# Reading an antibody interface with the toxin HicA

A lysine on one strand of the bacterial toxin HicA stands out in this binding site: the starting antibody Fv meets it with both hydrogen bonds and a salt bridge. The structures and outcomes below are all computed predictions, with no binding experiment behind them.

Target: MTRLPRITGKELVRVMERDGFTCIGIEGSHHIMQKMFPDKKVTVPVPVHTGKILKLRTLNGILRKARIPKEQLIKLI

Starting Fv: VH: EVQLQESGPGLVQPSQSLSITCTVSGFSLKRYAVHWVRQSPGKGLEWLGVIYLMGRTTYNAAFISRLSISKDNSKSQVFFKMNSLQTNDTAIYFCVRNSFGGGTTNYWGQGTLVTVSA VL: DVLMTQTPLSLPVSLGDQASISCRSSQTLLDDDGNSWLEWYLQKPGQSPKLLIYKASNRASGVPDRFSGSGSGTDFTLKISRVEAADLGVYYCFQSLFNPETFGGGTKLEIK

Predicted starting complex, target first:
Amino acid sequence: MTRLPRITGKELVRVMERDGFTCIGIEGSHHIMQKMFPDKKVTVPVPVHTGKILKLRTLNGILRKARIPKEQLIKLI
Amino acid sequence: EVQLQESGPGLVQPSQSLSITCTVSGFSLKRYAVHWVRQSPGKGLEWLGVIYLMGRTTYNAAFISRLSISKDNSKSQVFFKMNSLQTNDTAIYFCVRNSFGGGTTNYWGQGTLVTVSA
Amino acid sequence: DVLMTQTPLSLPVSLGDQASISCRSSQTLLDDDGNSWLEWYLQKPGQSPKLLIYKASNRASGVPDRFSGSGSGTDFTLKISRVEAADLGVYYCFQSLFNPETFGGGTKLEIK
């Protein structure tokens, strides 16, 4: 059973940067995160609100789109 | 109002370097990437590279050996440098604040003509 | 590099006609979410290019609804339902899913 950490959007952006994503722009409250995979670019918007912990459903959705396993998230925190 | 304006040398001799400054206003370089595109009679529109919010760059592989993009956020300026110019580098050079899918328009400078001639 | 092929190269029209411009990519432009990373630009004489359509079918801000984009994957179409003088110029397709990002060769929309 993998524990999913309670993190903010800002913390997730930093994890994604450590995983090789780049912020390509900020649109409203969303940081637009992009990584070039061998097959294509993957682009994932991440909501960032100061101090706000991401809802679990939102966090899981972002990790799936970003191709980041939960275990990798825990390692990169 | 969002604006971008390129300032370049106009005329360059073969084998010399090209430097263009893109001065932006109406937005922050901390929030938006800036792309470089050129337009020539022989090759049409060509994407050259991009500098992102945090300063990371990505270049077209055809230019990577001679192209450098940098910026100064506090001056609202992006710097384009390309070495070893030849006559087929004659083009109009643009800086562009690109759209990233948000339903907004993108913004292009007027372009600056660079002629490479002996 | 992803090759972007536009047809026709030149499209003569009368004002009020419908116009249709084709763009074909050498690789699929679909991302994992089903979006096609295809844009259309218009460059009017003496001007910089202006974004018309993004993600294959979405009109950019301020673009009239007589412009429509369609298609997915590798085959894309820009349609103009009633051509006006302001629509004349060169149309380019563009992909941003692969590096380098690449433009089509252009289609010149001009009066017969």
């Amino acid at each position: 059973m993998t524990r999913l950490p309670r993190i903010t959007g800002k913390e997730l952006v930093r994890v994604m940067e450590r995983d090789g994503f780049t912020c390509i722009g900020i649109e409203g409250s969303h940081h637009i995160m992009q990584k070039m995979f061998p097959d294509k670019k993957v682009t994932v918007p991440v909501p960032v609100h100061t101090g706000k912990i991401l809802k679990l459903r939102t966090l899981n959705g972002i990790l799936r789109k970003a191709r980041i396993p939960k275990e990798q998230l825990i390692k990169l925190i | 109002e969002v604006q971008l304006q390129e300032s370049g040398p106009g005329l360059v001799q073969p084998s010399q370097s090209l430097s263009i400054t893109c001065t932006v206003s109406g937005f922050s370089l901390k929030r938006y990437a800036v792309h470089w595109v050129r337009q020539s009679p022989g090759k049409g529109l060509e994407w050259l590279g991009v500098i992102y919010l945090m300063g990371r760059t990505t270049y077209n592989a055809a230019f990577i050996s001679r192209l450098s993009i940098s910026k100064d956020n506090s001056k609202s300026q992006v710097f384009f440098k390309m070495n070893s110019l030849q006559t087929n580098d004659t083009a109009i050079y643009f800086c562009v604040r690109n759209s990233f899918g948000g339903g907004t328009t993108n913004y292009w400078g007027q372009g600056t003509l660079v002629t490479v001639s002996a | 590099d992803v090759l972007m092929t536009q047809t026709p190269l030149s499209l003569p029209v009368s004002l009020g006609d419908q116009a249709s411009i084709s763009c074909r990519s050498s690789q699929t432009l679909l991302d994992d979410d089903g979006n096609s990373w295809l844009e259309w630009y218009l460059q009017k004489p003496g001007q910089s290019p202006k974004l018309l359509i993004y993600k294959a079918s979405n009109r950019a801000s301020g673009v009239p609804d007589r412009f429509s984009g369609s298609g997915s994957g590798t085959d894309f179409t820009l349609k103009i339902s009633r051509v006006e003088a302001a629509d004349l110029g060169v149309y380019y397709c563009f992909q941003s899913l692969f590096n380098p990002e690449t433009f089509g060769g252009g289609t010149k929309l001009e009066i017969k």

Binder residues are marked VH or VL, and unmarked residues belong to HicA. Numbering runs sequentially along each chain.

That lysine is Lys41. VL Ser96, VL Leu97 and VL Asn99 hydrogen-bond to it, and VL Glu101 pairs with its charge. Nearby, VL Asp32 forms salt bridges with Lys40 and Arg67. VH Arg31, VH Tyr52 and VH Leu53 cover the strand from Thr22 to Ile26. Each trial is compared with its parent, the best design so far.

## The VH loops and the target's glutamates

Trial 1, VH Met54→Lys, is predicted to strengthen binding. The methionine in CDR-H2 has no lasting partner, whereas the lysine forms a salt bridge with Glu17 on a helix. This charge pairing probably explains the gain, although VL Asp33 also settles against Lys65. The mutation is carried forward.

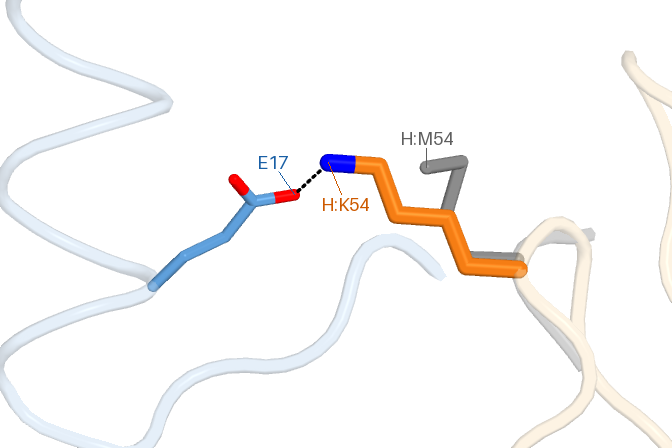
VH Met54→Lys beside Glu17, with the old side chain gray, the new one orange and the target blue. Here and below, any dashes link polar atoms that lie close in one sampled model; the discussion ignores those that don't recur across predictions.

In trial 2, VH Ser99→Thr leaves predicted affinity about the same. The serine in CDR-H3 hydrogen-bonds to Glu27 and the threonine makes no stable contact, so that bond seems to be worth little. The parent stays.

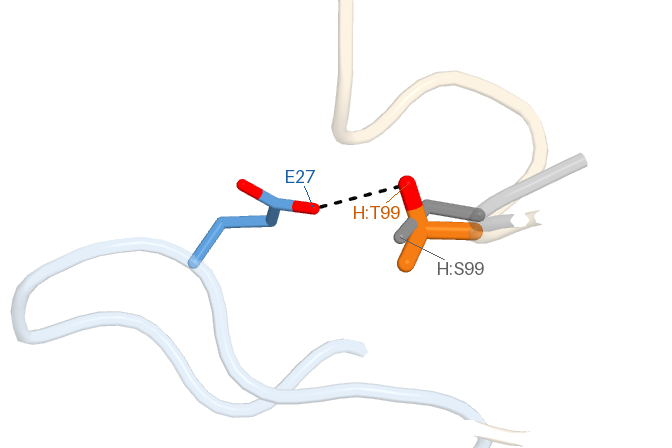
VH Ser99→Thr with Glu27.

## CDR-L1 and the basic patch

Trial 3 combines VH Ala33→Leu + VL Asp32→Ile + VL Asn99→Lys, and predicted affinity is far lower. In the parent, the alanine grazes Ile24, the aspartate pairs with Lys40 and Arg67, and the asparagine lies against Met36 while bonding to Lys41. The mutant cannot be placed reliably, so its contacts are unknown. Removing an acid and adding a base beside a positive patch is a plausible cause, and the set is dropped.

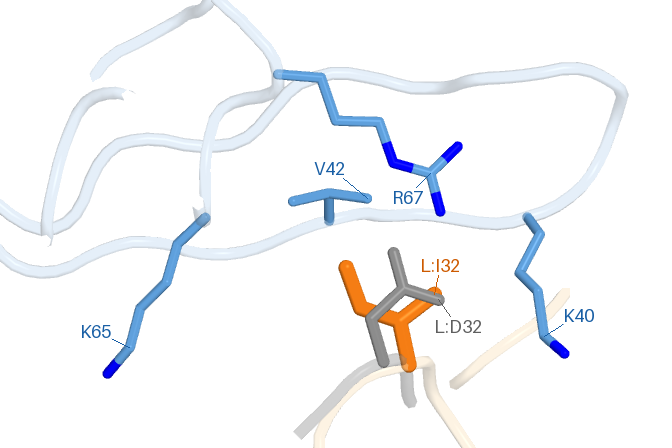
VL Asp32→Ile with Lys40, Val42, Lys65 and Arg67.

VL Asp32→Lys, alone in trial 4, is predicted to weaken binding greatly and is discarded. The salt bridges disappear, the lysine sits near the similarly charged Arg67, and VL Asn99 loses its bond to Lys41. The original aspartate has an unfavorable neighbor of its own in Asp39, but attraction to the basic residues apparently outweighs that repulsion.

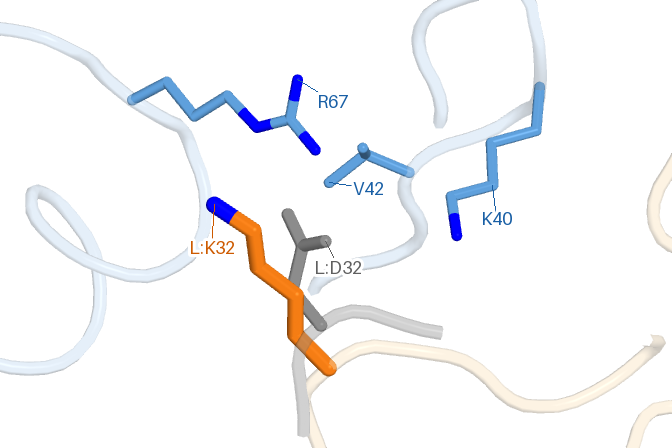
VL Asp32→Lys with Lys40, Val42 and Arg67.

## Around Ile24, Glu27 and Lys40

Trial 5, VH Lys30→Thr + VH Phe100→Tyr, is predicted to boost binding. Either residue at VH position 30 only brushes Ile26. The phenylalanine makes slight contact with Ile24 in this parent, whereas the tyrosine rests against Ile24 and Ile32 and makes a backbone hydrogen bond with Glu27. Fuller coverage of nonpolar surface may be responsible, although neither mutation is tested alone. Both enter the parent.

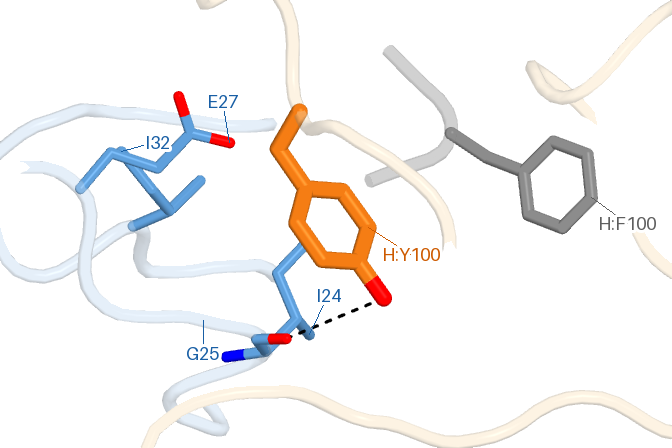
VH Phe100→Tyr with Ile24, Gly25, Glu27 and Ile32, the old binder overlaid on the new pose.

With VH Ser99→Ala + VL Leu30→Pro + VL Asp31→Ser in trial 6, predicted affinity falls sharply. The alanine loses a faint contact with Glu27, and VL position 31 still just reaches Lys40. Proline lies against Lys40 but lacks the leucine's backbone hydrogen bond. Also lost are the contacts of VL Asp32 with Arg67, VL Phe98 with Lys40 and VL Asn99 with Lys41. Proline's rigid backbone might reshape CDR-L1, but the mutations cannot be judged separately. None is kept.

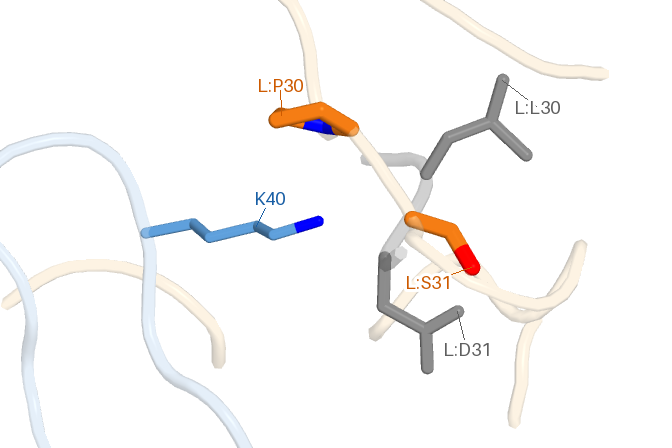
VL Leu30→Pro + VL Asp31→Ser with Lys40.

Trial 7 tries VH Ser99→Thr on the current parent, with no appreciable change in predicted binding. Only a glancing contact with Glu27 is lost, and serine remains.

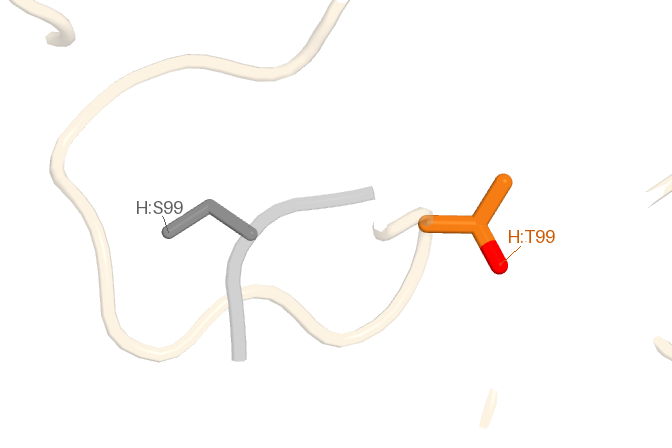
VH Ser99→Thr, the old binder overlaid on the new pose, with no target residue near enough to draw.

VH Gly102→Arg, in trial 8, also leaves predicted affinity level. The glycine's backbone hydrogen bond with Glu27 gives way to arginine contacts with Glu27, His30 and Ile32. The gain and loss may cancel, and the parent keeps glycine.

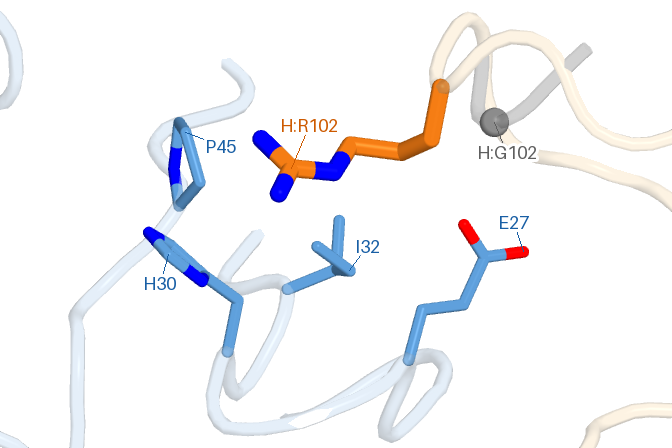
VH Gly102→Arg with Glu27, His30, Ile32 and Pro45.

Trial 9, VH Leu53→Trp + VH Tyr100→Asn, is predicted to diminish binding severely and is set aside. The parent's leucine lies along Cys23 through Ile26, and its tyrosine covers Ile24 and Ile32. No trustworthy model of the mutant complex emerges. Tryptophan may be too bulky for the strand, or asparagine too small and polar to replace a ring.

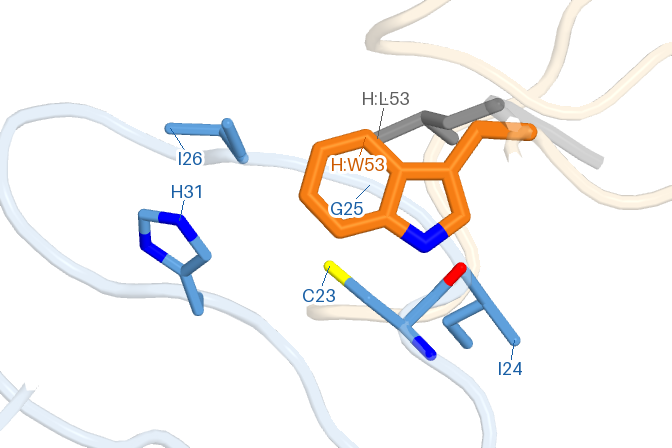
VH Leu53→Trp with Cys23, Ile24, Gly25, Ile26 and His31.

## CDR-L3 and the flanks of CDR-H3

Trial 10 introduces VH Arg56→Lys + VH Asn98→Arg + VL Phe98→His, and predicted affinity is higher. The lysine preserves the hydrogen bond and packing with Thr22, and the histidine meets Lys40 as phenylalanine does. Unlike the asparagine, VH Arg98 just reaches Glu27, and VH Gly101 gains a backbone hydrogen bond with that glutamate. Added positive charge or a better seated CDR-H3 could help, but the credit belongs to the whole set, which becomes the parent.

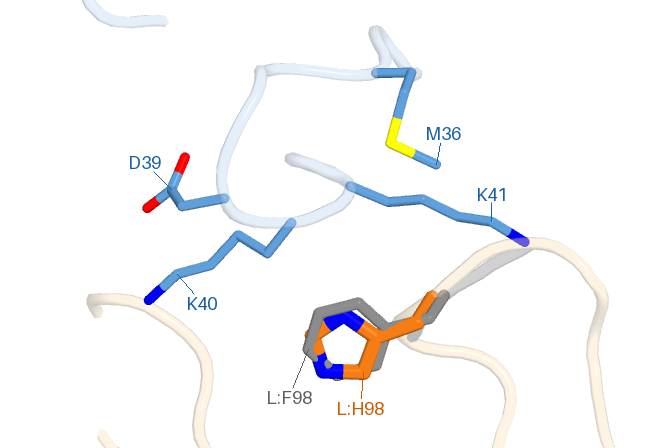
VL Phe98→His with Met36, Asp39, Lys40 and Lys41.

In trial 11, VH Asn106→Arg + VL Ser36→Asn + VL Ser96→Asp makes little difference to predicted binding. The first two positions have no steady partner before or after. VL Asp96 trades a backbone hydrogen bond with Lys41 for a salt bridge, and VL Asp32 is no longer close to Asp39. However, VL His98 loses Lys40 and VL Asn99 loses its bond to Lys41, perhaps offsetting those benefits. The parent stands.

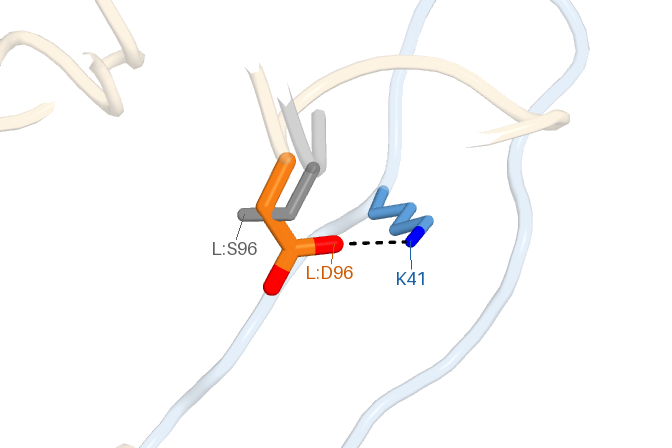
VL Ser96→Asp with Lys41.

Trial 12 returns to VH Ser99→Thr, and predicted affinity holds steady. Both side chains merely skim Glu27, so the extra methyl group seems to add nothing. Serine is retained.

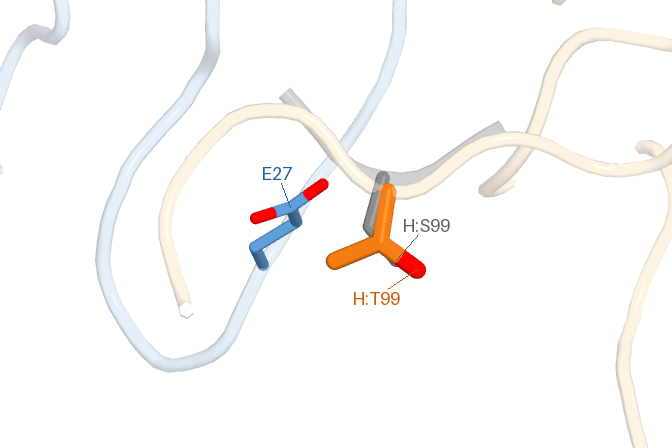
VH Ser99→Thr beside Glu27.

Trial 13, VH Thr30→Lys + VH Gly102→Arg + VL His98→Phe, is predicted to bind much like the parent and is not adopted. The restored lysine still brushes Ile26, and the restored phenylalanine still meets Lys40. The arginine loses the glycine's light contact with Glu27. This suggests, without isolating them, that VH Thr30 and VL His98 contribute little to the earlier gains.

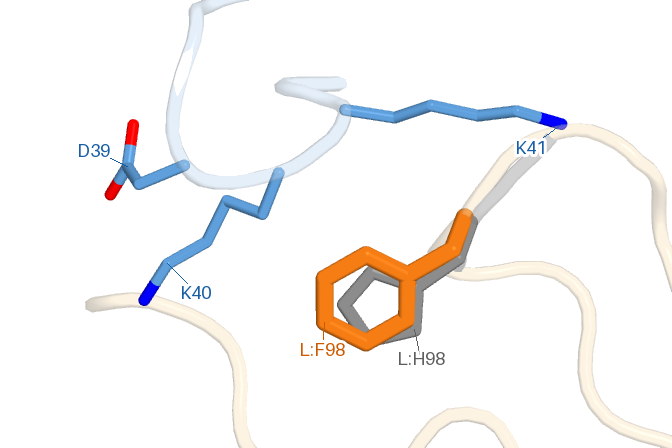
VL His98→Phe with Asp39, Lys40 and Lys41.

In trial 14, VL Leu97→Phe is predicted to weaken binding, so leucine stays. Both residues lie against Lys40 and share a backbone-to-backbone hydrogen bond with Lys41. The only loss is the like-charge approach of VL Asp32 to Asp39, so the contacts do not explain the result.

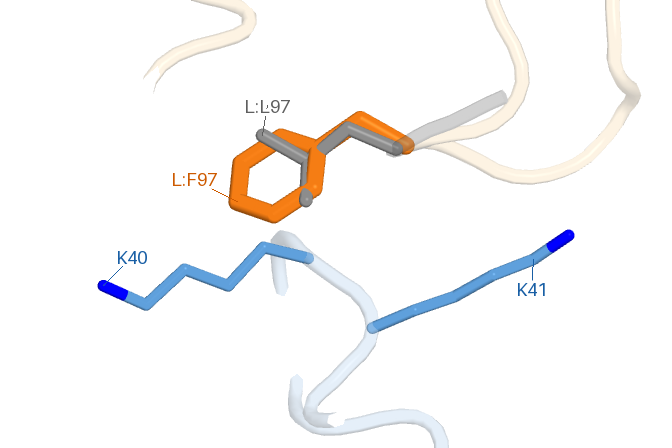
VL Leu97→Phe with Lys40 and Lys41.

Trial 15 pairs VH Ser99→Thr + VH Asn106→Arg, with predicted affinity essentially unchanged. The threonine grazes Glu27 as serine does, and VH position 106 again finds no stable partner. Neither mutation is kept.

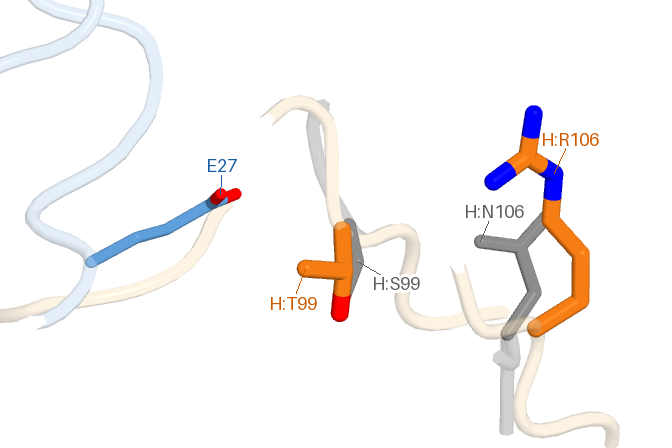
VH Ser99→Thr + VH Asn106→Arg with Glu27.

## The whole interface

The best design comes from trial 10 and carries VH Lys30→Thr + VH Met54→Lys + VH Arg56→Lys + VH Asn98→Arg + VH Phe100→Tyr + VL Phe98→His. Its predicted affinity is far higher than the starting design's, and its interface is modelled with confidence.

Final Fv: VH: EVQLQESGPGLVQPSQSLSITCTVSGFSLTRYAVHWVRQSPGKGLEWLGVIYLKGKTTYNAAFISRLSISKDNSKSQVFFKMNSLQTNDTAIYFCVRRSYGGGTTNYWGQGTLVTVSA VL: DVLMTQTPLSLPVSLGDQASISCRSSQTLLDDDGNSWLEWYLQKPGQSPKLLIYKASNRASGVPDRFSGSGSGTDFTLKISRVEAADLGVYYCFQSLHNPETFGGGTKLEIK

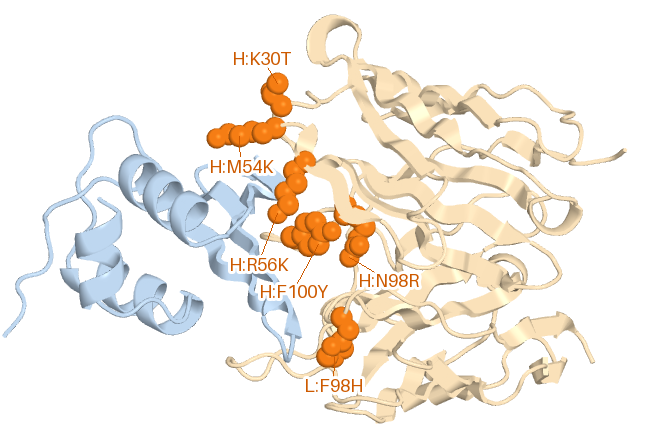
The final complex, with HicA pale blue, the binder pale orange and side chains that differ from the start as orange spheres.

On the VH side, the predictions favor nonpolar and aromatic cover around Ile24, supplied by VH Tyr52, VH Leu53 and VH Tyr100. Polar contacts surround it: VH Lys54 pairs with Glu17, VH Lys56 hydrogen-bonds to Thr22, and backbone hydrogen bonds link VH Arg31 to Ile26 and CDR-H3 to Glu27.

On the VL side, they favor acidic and polar partners for the basic patch, with VL Asp32 facing Lys40 and Arg67, and VL Asn99 and VL Glu101 facing Lys41. They argue against lysine at VL position 32 and prefer leucine to phenylalanine at VL position 97. More tentatively, since these appear only in combinations, they disfavor proline at VL position 30, lysine at VL position 99, tryptophan at VH position 53 and loss of the aromatic ring at VH position 100.